# Mutating a nanobody against a Nocardia BON domain-containing protein

The target is a BON domain-containing protein from Nocardia: MNNSAEYVIARLRRILHEDARTAELGIEVRVEGLVVSLSGRVSSDEARDHIEEVVRESLPGFAVHNEVQVLPPTPPRVVEALGE

The starting nanobody, numbered sequentially along its chain: EVQLVESGGGVVQPGGSLRLSCVASRIIFSIENMAWYRQTPGNQRDWLATIFGEGLKFYADSVKGRFTVSRDNAKNTVYLQMNSLRPEDTALYYCRDLDNGYWGQGTLVTVSS

Structure prediction before any mutation:
């Protein structure tokens, strides 16, 4: 039997790989029933939200548990801020 | 460029049945990953059912056991068989191509006595 979770995972990985905004992020996908869990680390809230949006559009009706962690921002310091 | 056309809507009594069809107007597109939605005035579109490539199907709890999605690849058509219809099923019904994001224009279903 072709595992339905395996089909969904493969489809999501392909979609995330094909979208330029998510292709480089190394997001892990797990599926159980109608629940999709996303994990990994990104550098911004925007990237985390974008990953979720792509998944929700691709899998209507699935509950999306977005467990992707946003890396703490590099603390701004006077020397680094002047260089930037 | 791609047009999805829903049909089969109409007026039916509670407990009745309808079969909706969704045809892709351009033969060059695959109907591999398709979904059905419905919308009542003033509300967002609600997802109902999805059919994926290998015939893998998913349903919203509100329609599970009453609605069945299916596909006829020879006719480039996806169907929604709706049984045991209730007044709350009254809505404009849409199909969507999940790979390309296209929507049809919708077909109206009215369930009233």
């Amino acid at each position: 039997m072709n595992n339905s979770a395996e089909y969904v995972i493969a489809r999501l990985r392909r979609i995330l790989h094909e979208d330029a905004r998510t292709a480089e992020l190394g997001i892990e996908v797990r599926v159980e029933g109608l629940v999709v869990s996303l994990s990994g680390r990104v550098s911004s809230d925007e990237a985390r939200d974008h990953i979720e949006e792509v998944v929700r559009e691709s899998l209507p009706g699935f509950a999306v548990h977005n467990e992707v962690q946003v890396l703490p921002p590099t603390p701004p310091r006077v020397v680094e801020a002047l260089g930037e | 460029e791609v047009q999805l056309v829903e049909s089969g809507g109409g007026v039916v009594q509670p407990g009745g049945s309808l079969r909706l069809s969704c045809v892709a107007s351009r033969i060059i597109f695959s109907i591999e990953n398709m979904a059905w939605y419905r919308q009542t005035p003033g509300n967002q579109r609600d997802w109902l059912a999805t059919i994926f490539g290998e015939g893998l199907k998913f349903y919203a709890d509100s329609v599970k056991g009453r609605f069945t999605v299916s596909r006829d690849n020879a006719k480039n058509t996806v169907y929604l068989q709706m049984n045991s219809l209730r007044p709350e099923d009254t809505a404009l019904y849409y199909c969507r191509d999940l790979d390309n994001g296209y929507w049809g224009q919708g077909t109206l279903v009215t369930v009233s006595s």

All structures and effects here come from comparing predicted interfaces, not from measurement.

## Mutant 1

The binder's CDR2 takes two mutations, phenylalanine 52 to tyrosine and phenylalanine 58 to methionine. Phe52 lies against the target's Tyr7, Arg11 and Leu59, and Phe58 against its Leu34 and Phe62.

The predicted effect is negative, and the mutant cannot be placed reliably. An added hydroxyl or a lost ring may disturb these largely nonpolar contacts.

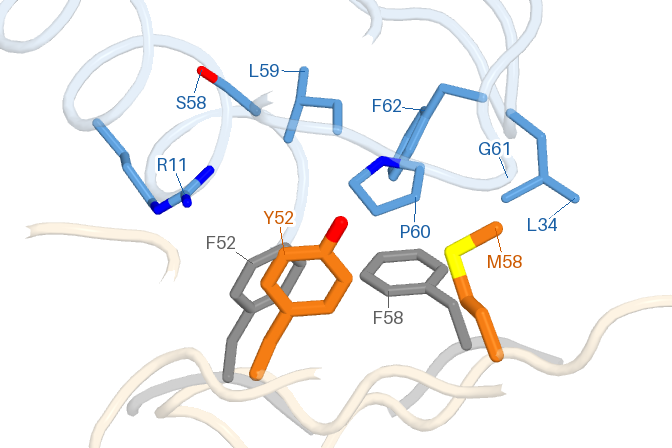
Phenylalanine 52 to tyrosine and phenylalanine 58 to methionine, with old side chains gray, new ones orange and target residues, including Arg11, Leu34, Leu59 and Phe62, blue. These views use one predicted model apiece and draw its polar contacts as dashes; the text follows the consensus of the predictions, so the two can differ.

## Mutant 2

In CDR1, phenylalanine 29 goes to serine and glutamate 32 to aspartate. Phe29 has no consistent contact with the target, and Glu32 only grazes its Tyr7.

This pair is expected to enhance affinity and becomes the running best. Neither new residue contacts the target consistently, so the interface offers no clear explanation.

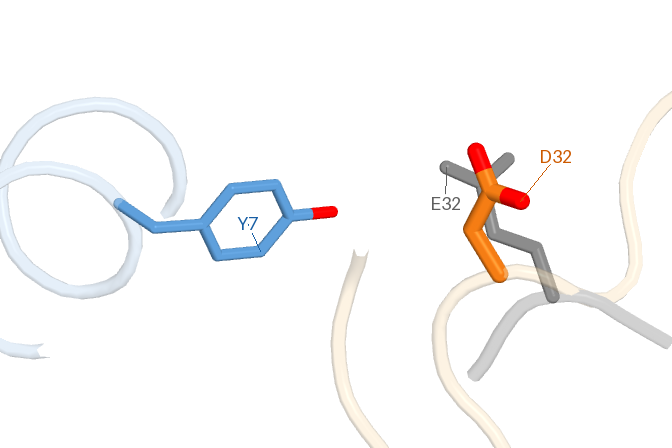
Glutamate 32 to aspartate, with target Tyr7.

## Mutant 3

CDR3 changes by leucine 98 to tyrosine and aspartate 99 to tyrosine. Leu98 rests against the target's Pro60 and hydrogen-bonds through its backbone to Arg11, with which Asp99 forms a salt bridge.

The mutant is expected to be a much weaker binder, and its position is uncertain. Tyrosine cannot supply the negative charge that pairs with Arg11, and two bulky rings may also crowd the loop.

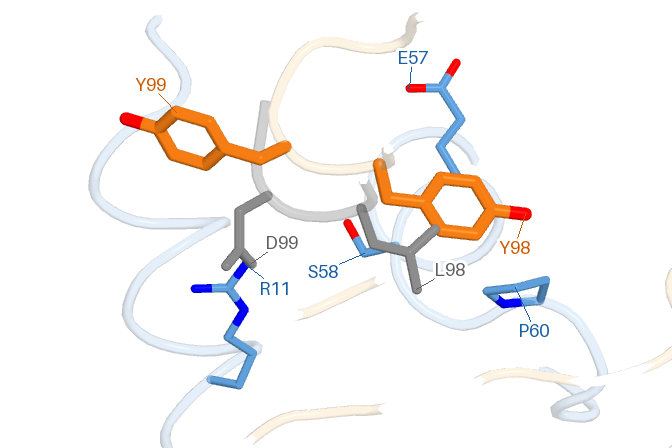
Leucine 98 and aspartate 99 to tyrosine, with target Arg11, Glu57, Ser58 and Pro60.

## Mutant 4

Leucine 56 to phenylalanine in CDR2 accompanies leucine 98 to lysine. Leu56 touches the target's helical Ser4, while Leu98 meets its Pro60 and Arg11.

The pair is expected to reduce affinity sharply, and no dependable binding mode emerges. The ring may be too large beside the helix, or lysine may be repelled by Arg11.

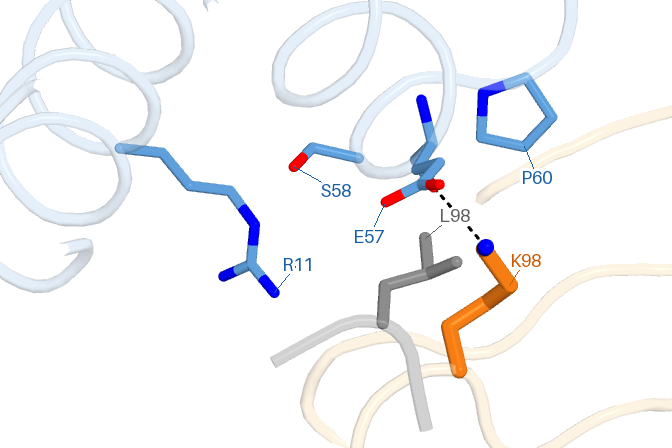
Leucine 98 to lysine, with target Arg11, Glu57, Ser58 and Pro60.

## Mutant 5

The mutations are leucine 56 to valine and leucine 98 to threonine. The first leucine again starts against target Ser4, and the second against Pro60 with a backbone hydrogen bond to Arg11.

This is a better predicted binder, and both mutations enter the running best. Val56 touches Ser4 and Tyr7, while Thr98 trades the leucine's contacts for Ser58. The binder's Asn33 leaves Tyr7 and Arg11 to hydrogen-bond with the Ser58 backbone. Its Trp47 gains Leu34, its Glu54 gains Tyr7, and its Phe52 loses Leu59. The shorter, beta-branched side chains may let the nanobody settle differently, though neither can be credited alone.

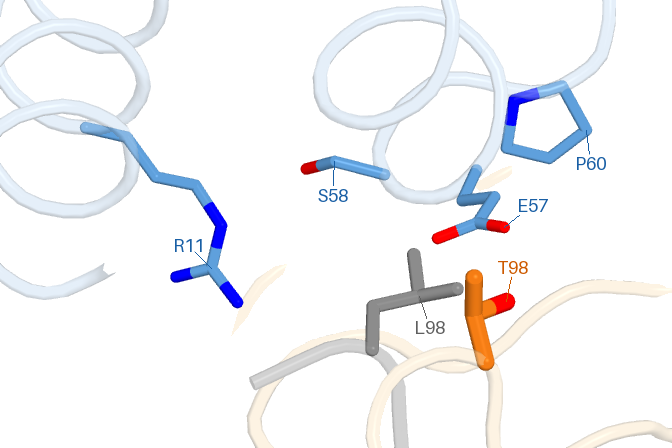
Leucine 98 to threonine, with target Arg11, Glu57, Ser58 and Pro60.

## Mutant 6

Asparagine 33 to glutamine in CDR1 is paired with glutamate 54 to threonine in CDR2. Asn33 hydrogen-bonds to the backbone of target Ser58, and Glu54 leans on target Tyr7.

The predicted effect is strongly negative. Both new residues keep those contacts, and the binder's Asp32 gains a hydrogen bond to Tyr7, but its Thr98 loses Ser58. The longer glutamine may push the neighboring CDR3 away, although the contacts hardly account for so large a drop.

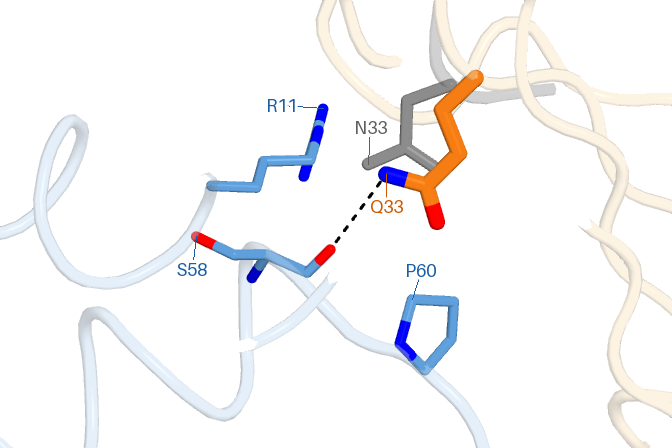
Asparagine 33 to glutamine, with target Arg11, Ser58 and Pro60.

## Mutant 7

Here valine 56 goes to alanine and phenylalanine 58 to tyrosine. Val56 touches the target's Ser4 and Tyr7, and Phe58 now spans its Ser4, Val8, Leu34 and Phe62.

The result is a far poorer predicted binder. Ala56 loses Tyr7 and Tyr58 loses Ser4, even as the binder's Asp32 hydrogen-bonds to Tyr7 and its Phe52 reaches Val8. Alanine may be too short to cover the helix, and a hydroxyl may sit badly in the mostly hydrophobic patch.

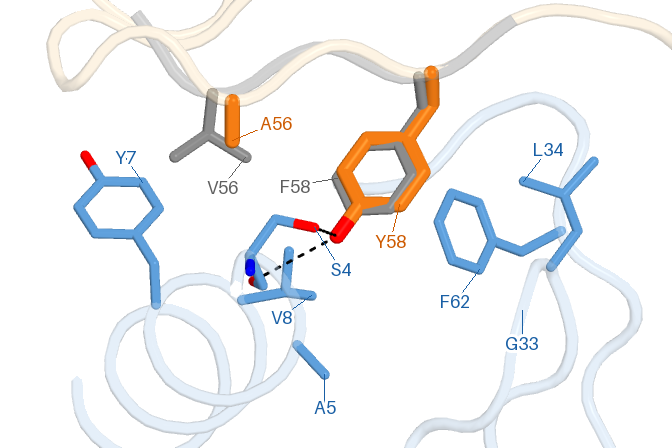
Phenylalanine 58 to tyrosine and valine 56 to alanine, with target residues including Ser4, Tyr7, Val8, Leu34 and Phe62.

## Mutant 8

CDR2 receives phenylalanine 52 to alanine and tyrosine 59 to asparagine. Phe52 lies against the target's Tyr7 and Arg11, whereas Tyr59 just brushes its Leu34.

These mutations are expected to reduce affinity greatly, and the mutant finds no reliable placement. Losing the Phe52 ring is the likelier cause, since a methyl group cannot cover the same stretch of helix.

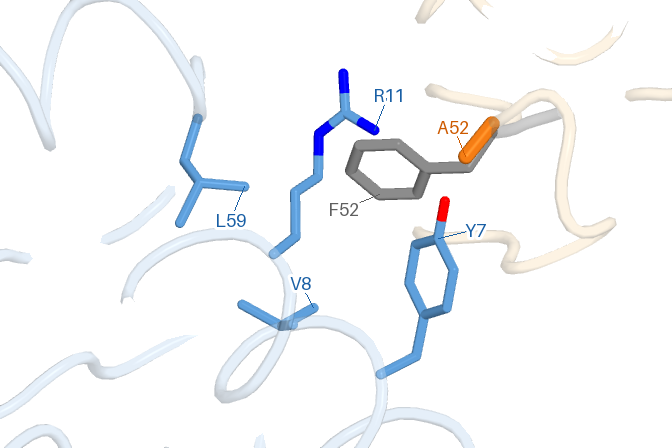
Phenylalanine 52 to alanine, laid onto the earlier design's pose, with target Tyr7, Val8, Arg11 and Leu59.

## Mutant 9

Valine 56 to leucine comes with threonine 98 to glycine. Val56 contacts the target's Ser4 and Tyr7, and Thr98 its Ser58.

A much weaker binder is expected, with no trustworthy structure for the complex. Leucine is accommodated at 56 in the starting design, so glycine is the stronger suspect: it removes the side chain facing Ser58 and may loosen CDR3.

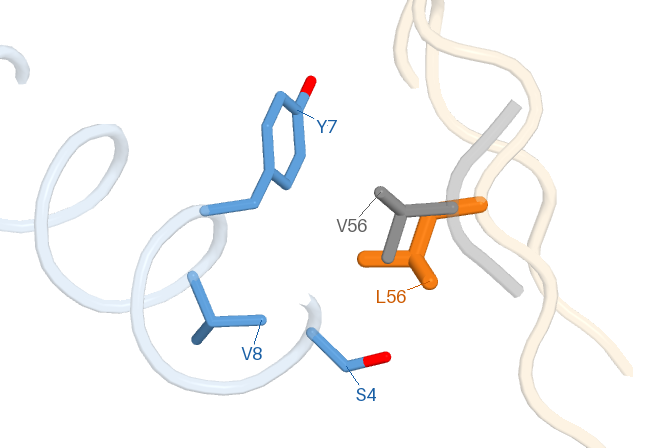
Valine 56 to leucine, with target Ser4, Tyr7 and Val8.

## Mutant 10

This mutant combines glutamate 54 to aspartate with valine 56 to leucine. Both original residues touch target Tyr7, and Val56 also touches Ser4.

The predicted effect is large and negative, and the binding mode is unresolved. Aspartate offers an aromatic ring less nonpolar surface than glutamate, and leucine may not reproduce valine's fit, so both contacts with Tyr7 could suffer.

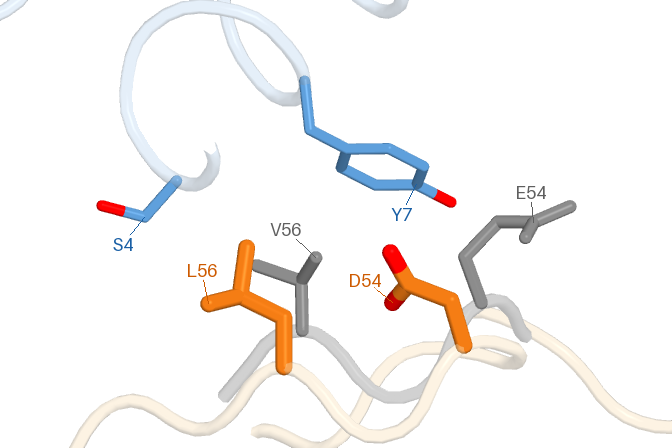
Valine 56 to leucine and glutamate 54 to aspartate, with target Ser4 and Tyr7.

## Mutant 11

Next are asparagine 33 to lysine and phenylalanine 52 to arginine. Asn33 bonds to the target's Ser58 backbone, and Phe52 covers its Tyr7 and Arg11.

The mutant is a far poorer predicted binder and cannot be positioned with confidence. Two new positive charges near Arg11 probably bring repulsion, on top of the loss of an amide and a ring.

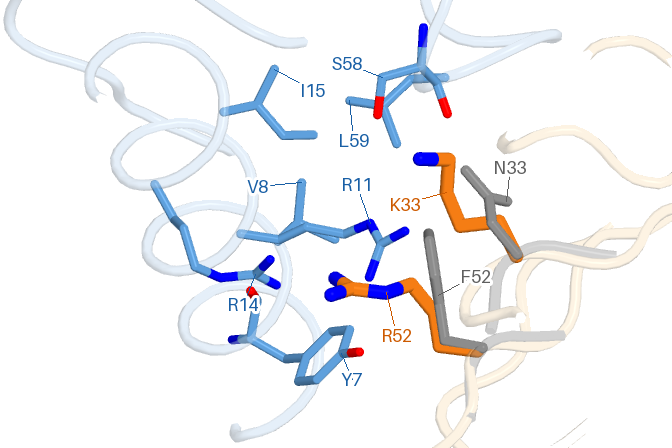
Phenylalanine 52 to arginine and asparagine 33 to lysine, laid onto the earlier design's pose, with target residues including Tyr7, Arg11, Arg14 and Ser58.

## Mutant 12

Phenylalanine 52 to isoleucine joins glutamate 54 to aspartate. Both original side chains rest against target Tyr7, and Phe52 also against Arg11.

Together they are expected to reduce affinity substantially. Ile52 keeps both partners, and the backbone of the binder's Gly53 gains a hydrogen bond to Tyr7. However, Asp54 has no lasting contact and Val56 loses Tyr7. Thinner coverage of that ring is a plausible cause, and isoleucine lacks a flat face for stacking.

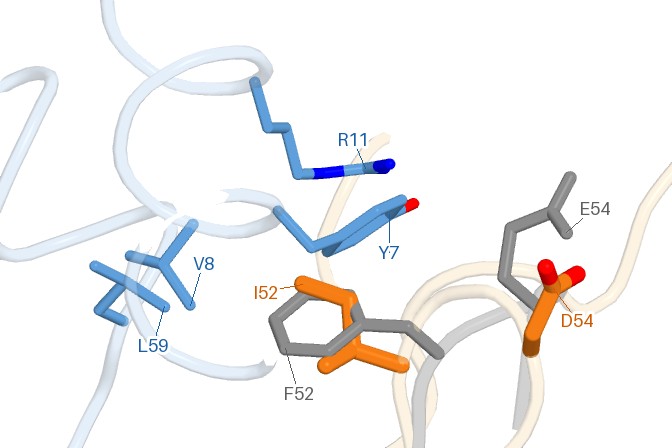
Phenylalanine 52 to isoleucine and glutamate 54 to aspartate, with target Tyr7, Val8, Arg11 and Leu59.

## Mutant 13

Glutamate 54 changes to glutamine and phenylalanine 58 to leucine. Glu54 touches the target's Tyr7, and Phe58 its Ser4, Val8, Leu34 and Phe62.

This is expected to be a much weaker binder, with no credible placement. Glutamine preserves glutamate's shape, which points tentatively to leucine being too small to bridge the target's helix and loops.

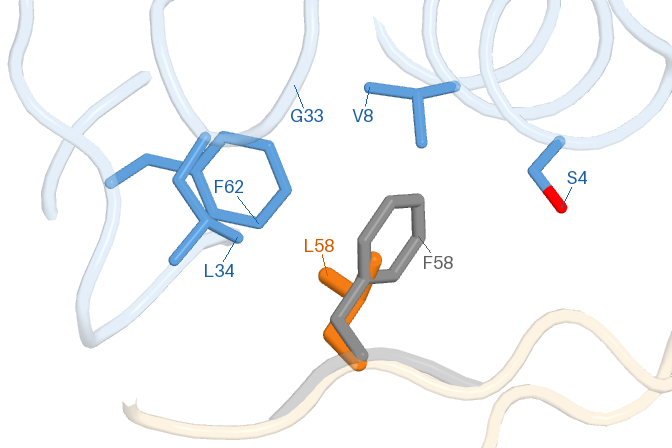
Phenylalanine 58 to leucine, laid onto the earlier design's pose, with target Ser4, Val8, Gly33, Leu34 and Phe62.

## Mutant 14

The mutations are phenylalanine 52 to valine and valine 56 to leucine. The original residues share target Tyr7, with Phe52 extending to Arg11 and Val56 to Ser4.

The predicted effect is again strongly negative, and the complex is poorly defined. Valine at 52 probably leaves a gap that extra bulk at 56 cannot fill.

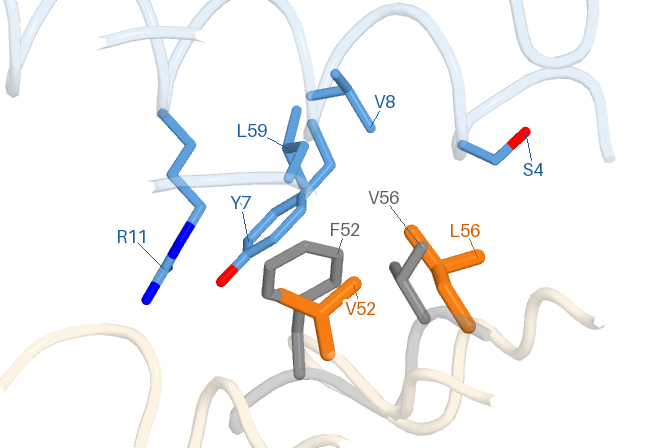
Phenylalanine 52 to valine and valine 56 to leucine, with target Ser4, Tyr7, Val8, Arg11 and Leu59.

## Mutant 15

Valine 56 goes to proline and tyrosine 59 to serine. Val56 sits against the target's Ser4 and Tyr7, and Tyr59 makes only glancing contact with its Leu34.

The mutant is a poorer predicted binder. Pro56 and Ser59 keep the same contacts, which leaves the decline unexplained. Proline's backbone constraint or the missing tyrosine ring might alter the shape of CDR2.

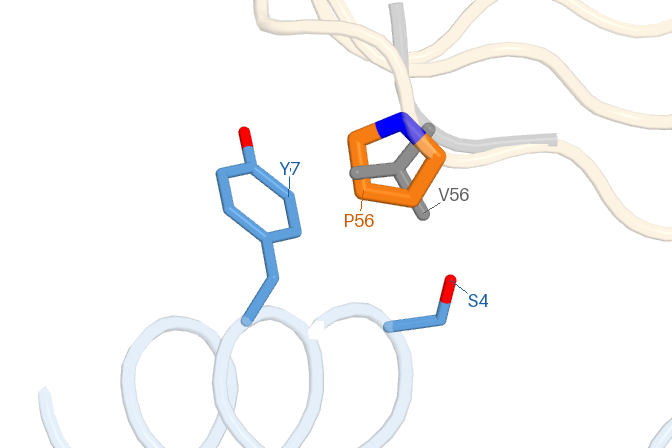
Valine 56 to proline, with target Ser4 and Tyr7.

## Mutant 16

Phenylalanine 52 to tyrosine and phenylalanine 58 to methionine recur, now on the current running best. Phe52 contacts the target's Tyr7 and Arg11, and Phe58 its Ser4, Val8, Leu34 and Phe62.

The pair is expected to reduce affinity steeply, again without a reliable binding mode. Phe58 has a broader footprint than in the starting design, so there may be more to lose from a flexible methionine.

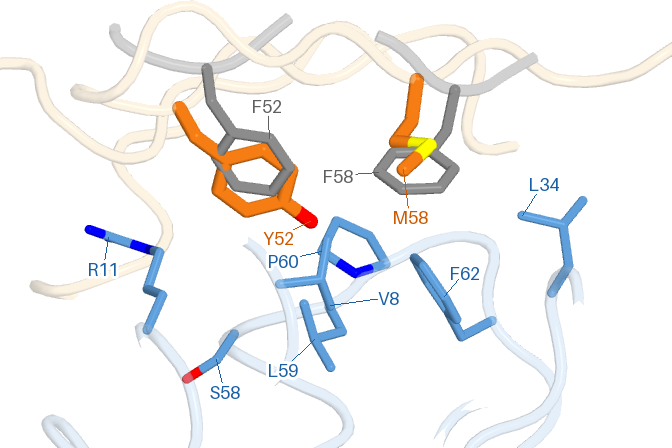
Phenylalanine 58 to methionine and phenylalanine 52 to tyrosine, with target residues including Val8, Arg11, Leu34 and Phe62.

## Mutant 17

Isoleucine 28 to threonine in CDR1 accompanies glutamate 54 to valine. Ile28 has no regular contact with the target, and Glu54 lies against its Tyr7.

This mutant is expected to be a stronger binder and becomes the running best. Thr28 still has no regular contact, while Val54 keeps Tyr7. A nonpolar side chain plausibly suits the ring better than a carboxylate, though Thr28 could contribute indirectly.

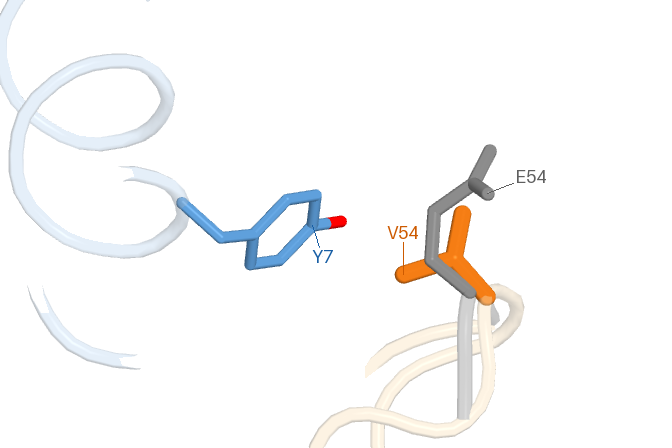
Glutamate 54 to valine, with target Tyr7.

## What the target wants

Mutant 17 is the best design overall: EVQLVESGGGVVQPGGSLRLSCVASRITSSIDNMAWYRQTPGNQRDWLATIFGVGVKFYADSVKGRFTVSRDNAKNTVYLQMNSLRPEDTALYYCRDTDNGYWGQGTLVTVSS

It carries Thr28, Ser29, Asp32, Val54, Val56 and Thr98. It is a far better predicted binder than the start, with moderate confidence in the modelled interface.

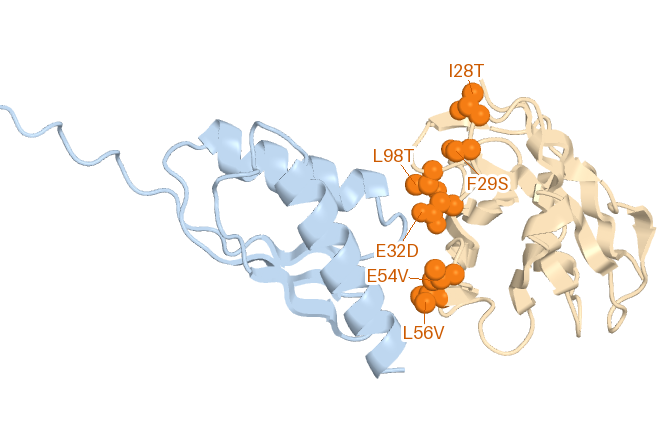
The final complex, with the target pale blue, the binder pale orange and side chains that differ from the start as orange spheres.

The predictions favor nonpolar CDR2 side chains along the target's first helix: phenylalanine at binder position 52 against Tyr7 and Arg11, valine at 54 against Tyr7, and valine at 56 against Ser4 and Tyr7. Another phenylalanine, at 58, links Ser4 and Val8 to the loop residues Leu34 and Phe62. In the framework, Trp47 covers the target's Leu34, Pro60 and Gly61, and Tyr37 also meets Pro60, though neither is varied here.

The favored polar residues are short. The binder's Asp32 and Asp99 both form salt bridges with Arg11 in the final model, Asn33 hydrogen-bonds to the Ser58 backbone, and Thr98 fits against Ser58 and Pro60.

The predictions argue against replacing either CDR2 phenylalanine, adding positive charge or removing negative charge near Arg11, lengthening residue 33, shortening 54 to aspartate, exchanging Val56, or putting a bulky residue or glycine at 98. Because every mutant changes two positions, each of these preferences remains an inference.